# Fitting a minibinder to an McjB C-terminal domain

The binder covers a patch of strands, flanked by helices and loops, where nonpolar side chains mingle with charged ones and exposed backbone. This surface belongs to a Microcin J25-processing protein McjB C-terminal domain-containing protein from unclassified Bacteroidota. All structures and binding outcomes here are computer predictions, not laboratory measurements.

Target sequence: MKYAIYKVFKVSPLERNFFFNAFFTSFFIRIKLIFVPFSKYSKKIGTLNVLPEKTIDFDEVLVANIKQAIRRSVKYSLWRNKCLEQSVTAKKMLQKRNVSSTIYFGVRKNDDKLEAHAWVKIGDTFVIGEKNHDAFTVVAFYT

Starting binder, a helical chain of 71 residues: MSEEVKKLAEKAENNEFFDEKELKKIKKVLEKYMEELKKKGNELSAVKENDKKQQELITILVVYLIKLEEK

Each candidate is built on the best design so far and compared with it, and its edits carry forward only where stated. Edited residues belong to the binder, and the partners they touch belong to the target.

## K27L and T59W

Is K27L with T59W a predicted improvement or a regression? A large regression. In helix 2, Leu27 keeps lysine's contact with Leu114. In helix 4, Trp59 retains threonine's partners, Phe38, Phe105, Ala140 and Tyr142, and adds Ser42, but contacts with target Pro37, Thr137 and Leu51 disappear elsewhere. The bulky ring may disturb the fit, though neither edit is tested alone.

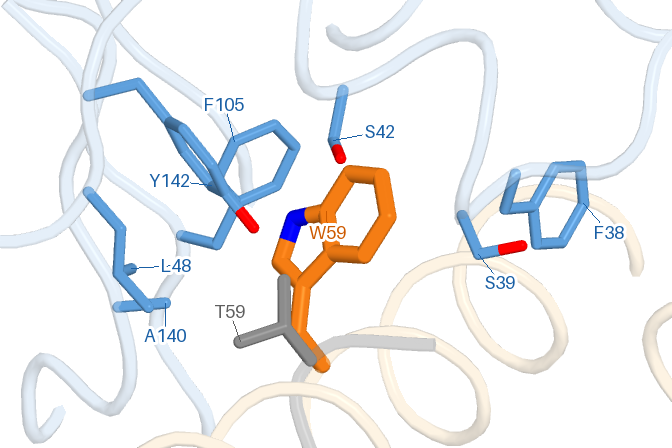
T59W beside target Phe38, Phe105 and Tyr142, with the old side chain gray, the new one orange and target residues blue. Here and below, any dashes link polar atoms that lie close in one sampled model; the description keeps to bonds found in a majority of the models.

## N15Q and I60M

Would N15Q with I60M make a stronger or weaker predicted binder? Neither, it seems. The longer Gln15, in a loop, skims Leu33 through Pro37, while Met60 in helix 4 only grazes Ser39, as isoleucine does. Such glancing contacts probably contribute little.

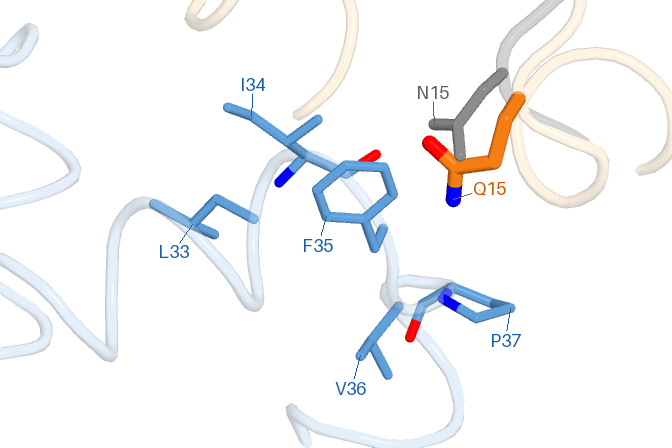
N15Q beside target Leu33 through Pro37.

## E13R and E70F

Are E13R and E70F a gain or a loss for modelled binding? Seemingly a loss. In helix 1, Glu13 hydrogen-bonds to Ser39 and the backbone of Phe38 and Ser39. Arginine forfeits these bonds, plausibly because it cannot accept them as a carboxylate does. In the tail, Phe70 settles against Arg80, but binder Glu69 loses its bond to target Ala116.

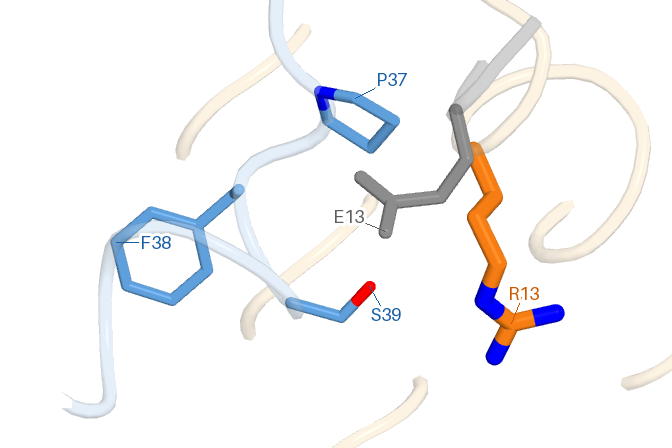
E13R beside target Pro37, Phe38 and Ser39.

## L65I and E70K

Do L65I and E70K compromise predicted recognition of the target? No, it is essentially unaffected. Ile65 in helix 4 keeps Ala116 but releases Leu114. Position 70 makes only faint contact before and after, which may explain why reversing its charge is tolerated.

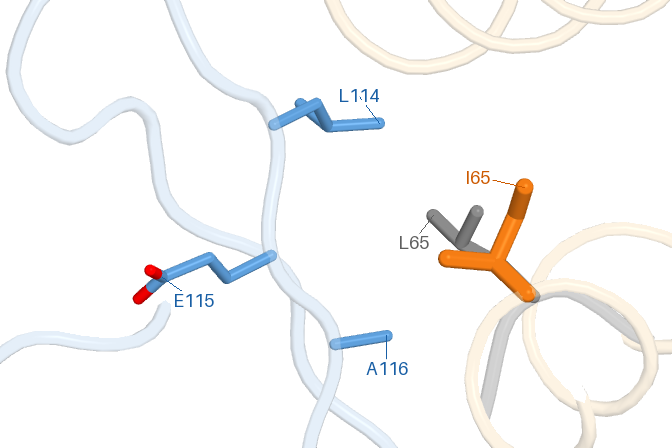
L65I beside target Leu114, Glu115 and Ala116.

## K67H and E69D

Do K67H and E69D improve computed binding, or are they a liability? Neither; they are neutral. His67, ending helix 4, keeps Leu84 but loses lysine's hydrogen bonds to Leu33 and Arg80. The shorter Asp69 gives up Arg80, Glu115 and Ala116, and helix 3 rearranges its contacts. These changes do not explain the even result.

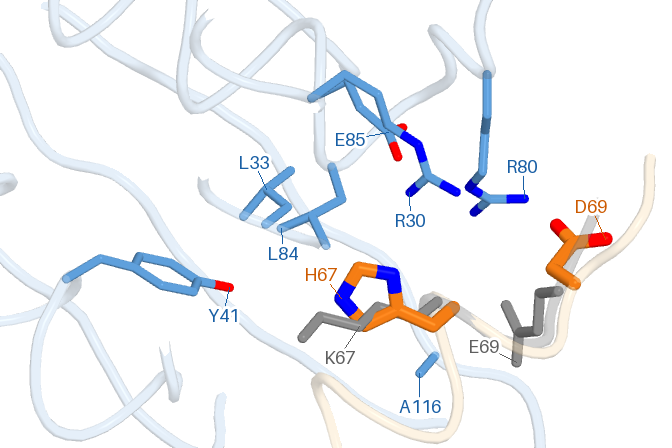
K67H and E69D near target Leu33, Arg80, Leu84 and Ala116.

## E13Y and E69K

Would passing over E13Y with E69K mean missing a better binder? No, predicted binding declines. Tyr13 rests against Pro37 and Ser39 without glutamate's hydrogen bonds, and Lys69 holds no lasting contact. Since Asp69 also lets go without a penalty, suspicion falls on position 13, although lysine's charge could contribute.

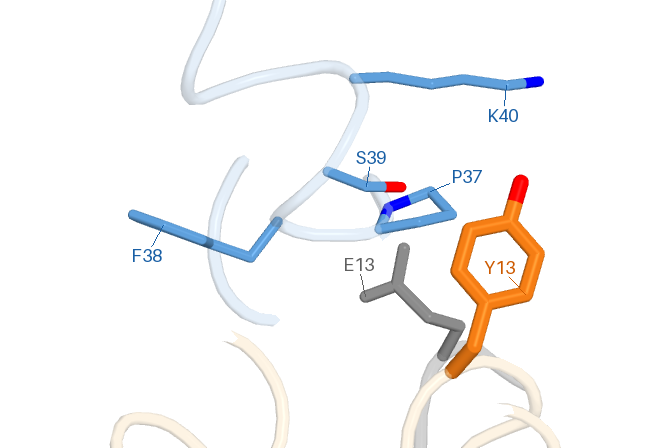
E13Y beside target Pro37 through Lys40.

## V47L and V63F

For predicted binding, do V47L and V63F bring improvement or regression? Regression. Leu47 in helix 3 keeps Phe141 and adds Val138, Val139 and a backbone bond to Asn49. Phe63 in helix 4 keeps Phe38 but trades Phe105 for Leu33 and Leu84. Binder Lys48 and Lys67 each lose a contact, so the extra bulk may displace useful packing.

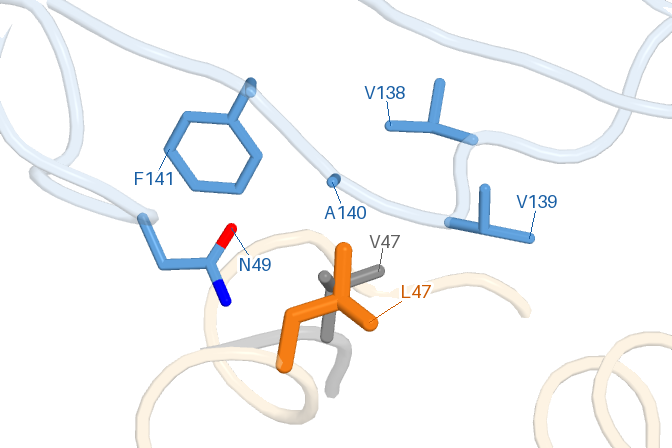
V47L beside target Asn49 and Val138 through Phe141.

## E13D and I66L

Is the candidate with E13D and I66L expected to bind more strongly or more weakly? More strongly, it seems. Asp13 preserves the hydrogen bonds to Phe38 and Ser39 on a shorter side chain. Leu66 in helix 4 retains isoleucine's contacts with Leu84, Phe105, Ala116 and His117, and its backbone bond to Arg80. Helix 3 also reshuffles its contacts.

A subtly better fit is plausible, but the contacts do not show which edit supplies it. Both carry forward in the new best design so far.

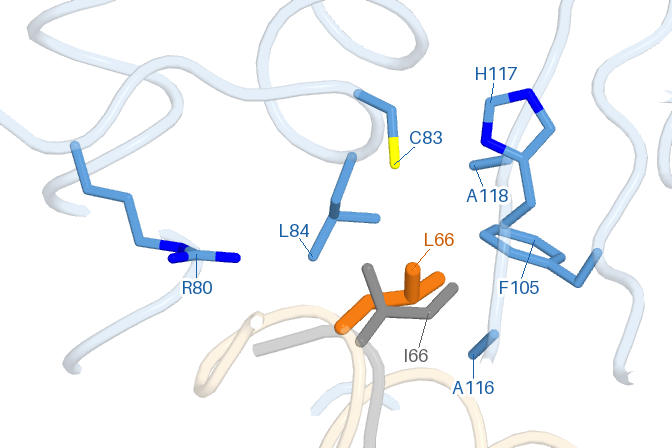
I66L among target Arg80, Leu84, Phe105, Ala116 and His117.

## N15F and L66Q

Do N15F and L66Q amount to a predicted gain or loss? Seemingly a large loss. Phe15 exchanges a hydrogen bond to the Ile34 backbone for packing along Ile34 through Pro37. Gln66 bonds to Arg30 but leaves Phe105, Ala116 and His117. The binder shifts, breaking the salt bridge from its Glu31 to target Lys109. A polar amide probably suits leucine's largely nonpolar site poorly, though Phe15 may share the blame.

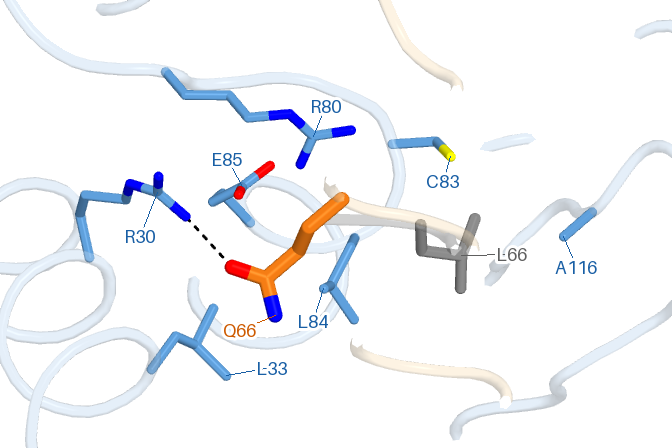
L66Q near target Arg30, Arg80, Leu84 and Ala116.

## K38R and S45F

Does modelled recognition suffer with K38R and S45F? No, it holds steady. Arg38 in helix 2 lies more firmly against Thr137 than lysine does, while Phe45 in helix 3 loosens serine's contact with Leu51. Binder Leu44 picks up Leu51, so these small changes may balance.

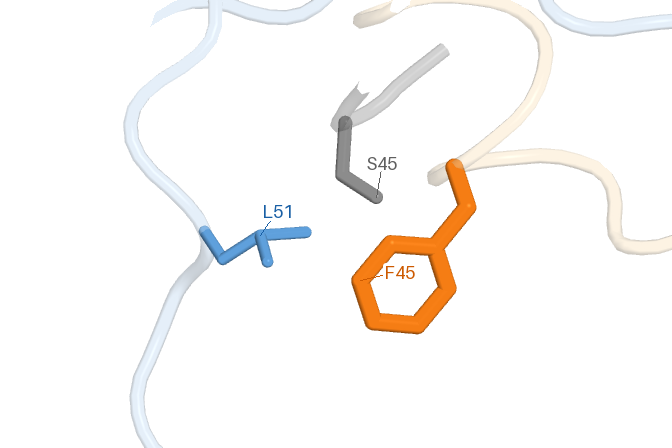
S45F beside target Leu51.

## D13A and E56L

Are D13A and E56L expected to help binding, or to be a liability? They are a liability. Ala13 has no side-chain group to sustain the hydrogen bonds at Phe38 and Ser39. Leu56 in helix 4 merely brushes Leu48, where glutamate sits firmly. Either could hurt, but every candidate losing the bonds at position 13 has fared worse.

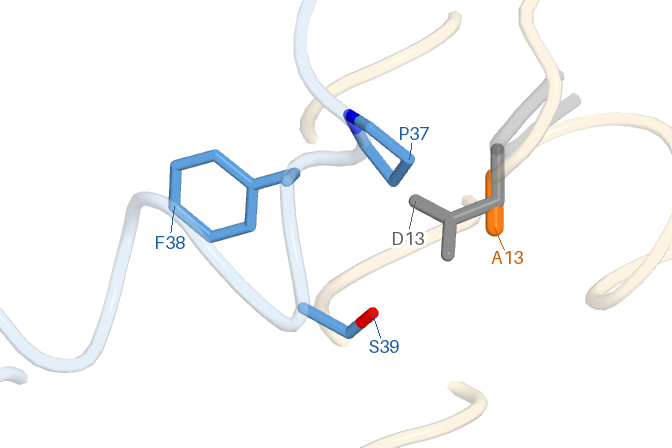
D13A beside target Pro37, Phe38 and Ser39.

## K27L and E69Y

Would setting aside K27L with E69Y sacrifice a better binder? No, it is predicted to bind about the same. Leu27 again keeps Leu114. Glu69 makes only faint contacts in this design, and tyrosine likewise just grazes Arg80. Leucine's tolerance here points toward T59W as the cause of the earlier large regression.

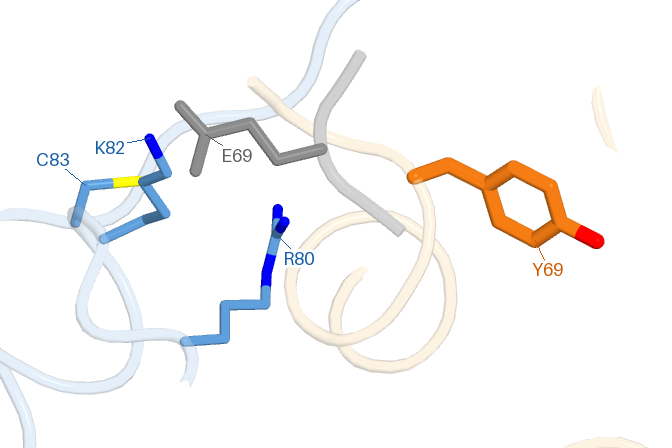
E69Y near target Arg80, Lys82 and Cys83.

## V62I and E69S

Is modelled binding improved or set back by V62I and E69S? Neither; it stays on par. Ile62 in helix 4 meets the same Val107 and Val139 as valine, suggesting room for an extra carbon. Ser69 gains hydrogen bonds to Arg80, with no evident benefit.

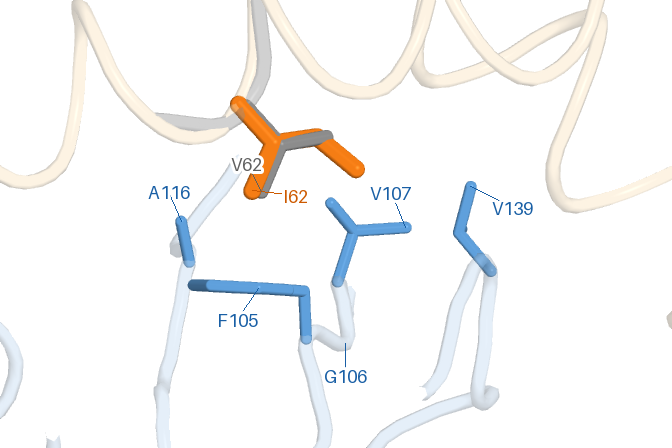
V62I beside target Val107 and Val139.

## K67Q and E69Q

Would K67Q and E69Q yield a stronger or weaker predicted binder? Stronger, it seems. Gln67 exchanges lysine's Leu33 contacts for a hydrogen bond to Arg30 and packing against Leu84, keeping its backbone bond to Arg80. Gln69 goes from faint contact to bonding with Arg80 through its own backbone and with the backbone of Ala116.

Neutral amides both donate and accept hydrogen bonds, which may suit this mix of arginines and exposed backbone. The credit cannot be divided, and both edits carry forward in the new best design so far.

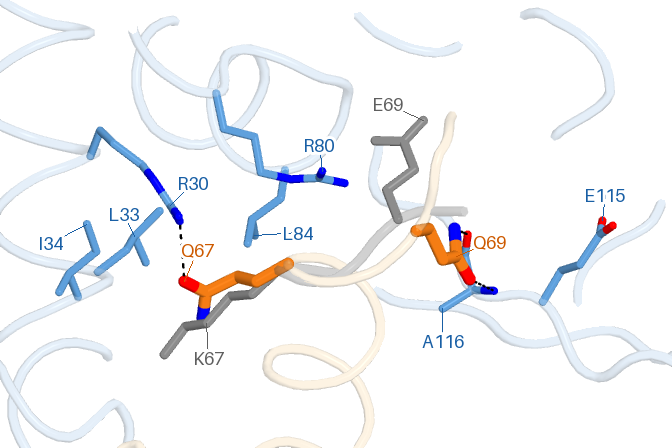
K67Q and E69Q among target Arg30, Arg80, Leu84 and Ala116.

## Y33F and Q55V

Is Y33F with Q55V a gain or a loss in computed binding? Seemingly a wash. Phe33 in helix 2 still meets Val139, so the tyrosine hydroxyl looks dispensable. Val55 in helix 4 keeps Leu48 and Ala140 but loses hydrogen bonds to Asn49 and Val139. New contacts from binder Val47 to those same residues may compensate.

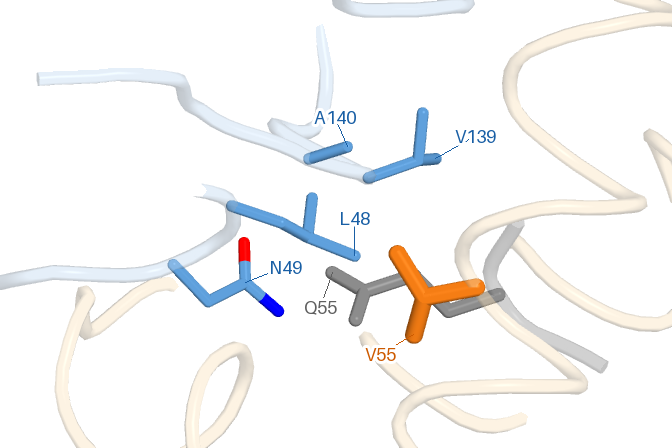
Q55V beside target Leu48, Asn49, Val139 and Ala140.

## L65A and Q69K

Do L65A and Q69K compromise predicted recognition? Yes, severely. Position 65 touches the target only lightly as either leucine or alanine. Lys69 loses the bonds to Arg80 and Ala116, and binder Gln67 loses its Arg80 bond too. Positive charge near that arginine may unsettle the tail, though the smaller Ala65 could also remove support.

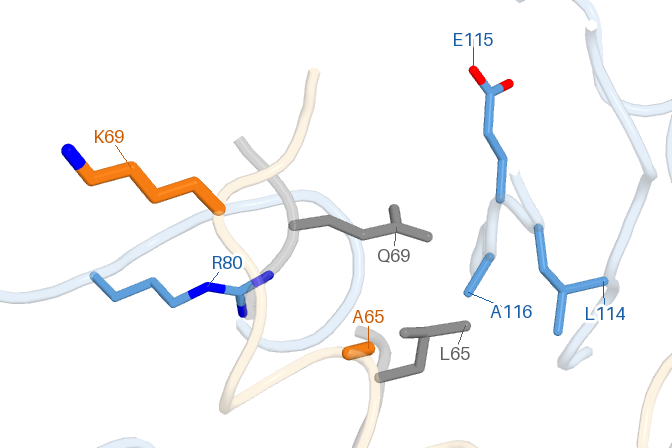
Q69K and L65A near target Arg80, Leu114, Glu115 and Ala116.

## K27E and M34E

Are K27E and M34E a predicted asset or a liability? A liability. Glu27 still touches Leu114. Also in helix 2, Glu34 keeps Val107 and Thr137 and hydrogen-bonds to the latter, but loses methionine's contact with Arg108. Placing charges against nonpolar side chains may cost more than that bond returns.

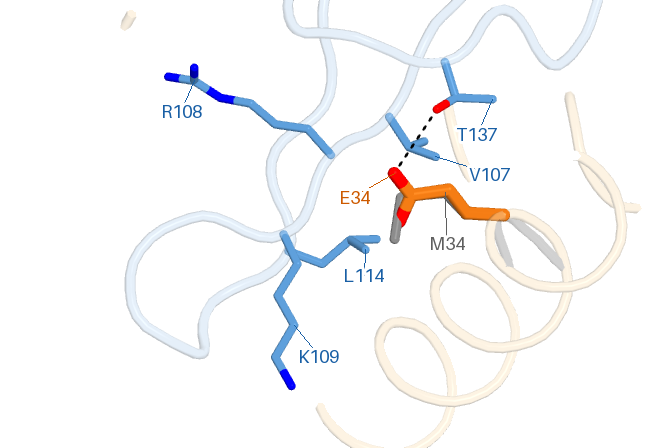
M34E beside target Val107, Arg108 and Thr137.

## K48R and K71N

Would leaving out K48R and K71N forgo a better binder? No, expected binding is about the same. Arg48 in helix 3 adds Leu51, Phe141 and a hydrogen bond to the Asn49 backbone, while terminal Asn71 skims Lys82 and Cys83 as lysine does. The contacts leave the lack of benefit unexplained.

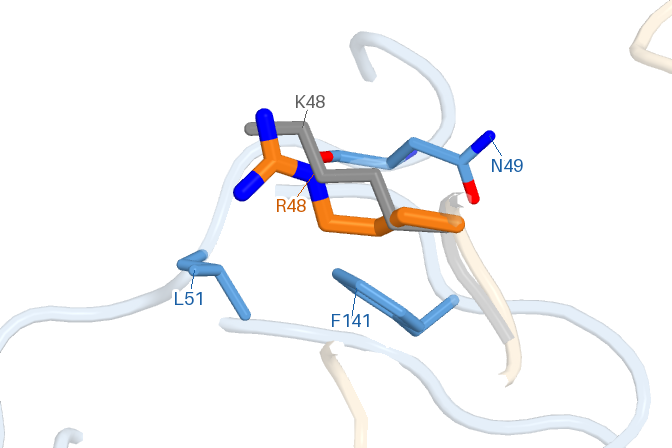
K48R beside target Asn49, Leu51 and Phe141.

## E31D and K71R

Do E31D and K71R mark a predicted improvement or a regression? Neither; the candidate performs on par. Asp31 in helix 2 preserves the salt bridge to Lys109, so either acid appears to reach. Arg71 sweeps a wider area, including His117 and Phe136, but only lightly.

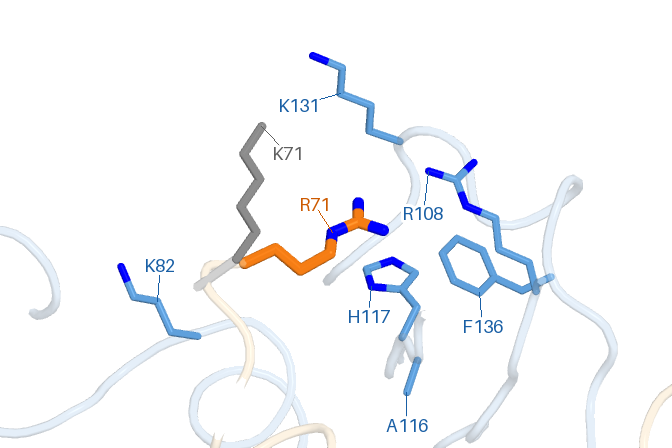
K71R near target Lys82, His117, Lys131 and Phe136.

## What this target wants

The best design overall carries E13D, I66L, K67Q and E69Q. It is predicted to bind better than the starting design, with a confidently modelled interface.

Final binder: MSEEVKKLAEKADNNEFFDEKELKKIKKVLEKYMEELKKKGNELSAVKENDKKQQELITILVVYLLQLQEK

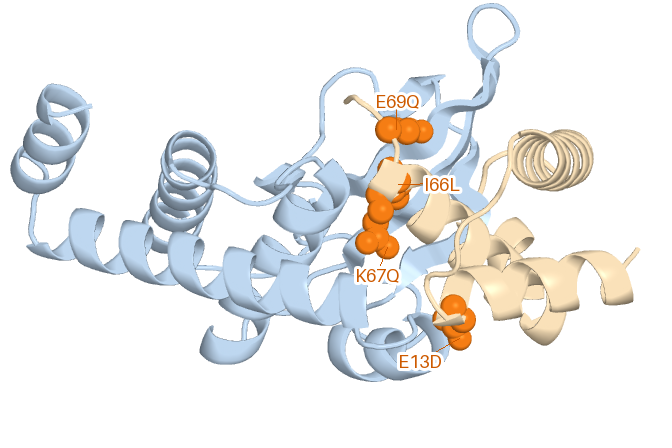
The final complex, with the target pale blue, the binder pale orange and side chains that differ from the start as orange spheres.

The predictions favor modestly sized, largely nonpolar side chains along helix 4: binder Thr59 and Val63 against target Phe38 and Phe105, valine or isoleucine at 62 against Val107 and Val139, and Leu66 against Leu84, Phe105 and Ala116. Binder Met34, Leu37, Leu44 and Val47 extend this packing across the target's strands.

Around that core, they favor a carboxylate at binder position 13 for target Phe38 and Ser39, and glutamines at 67 and 69 for Arg30, Arg80 and Ala116. Either acid at 31 pairs with target Lys109, while binder positions 60, 70 and 71 appear permissive.

Because the edits come in pairs, the cautions are inferences. The predictions disfavor large aromatics at binder positions 59 and 63, a polar side chain at 66, glutamate at 34, lysine at 69 and losing the hydrogen bonds at 13. Here, fit and suitable chemistry seem to matter more than simply touching more of the target.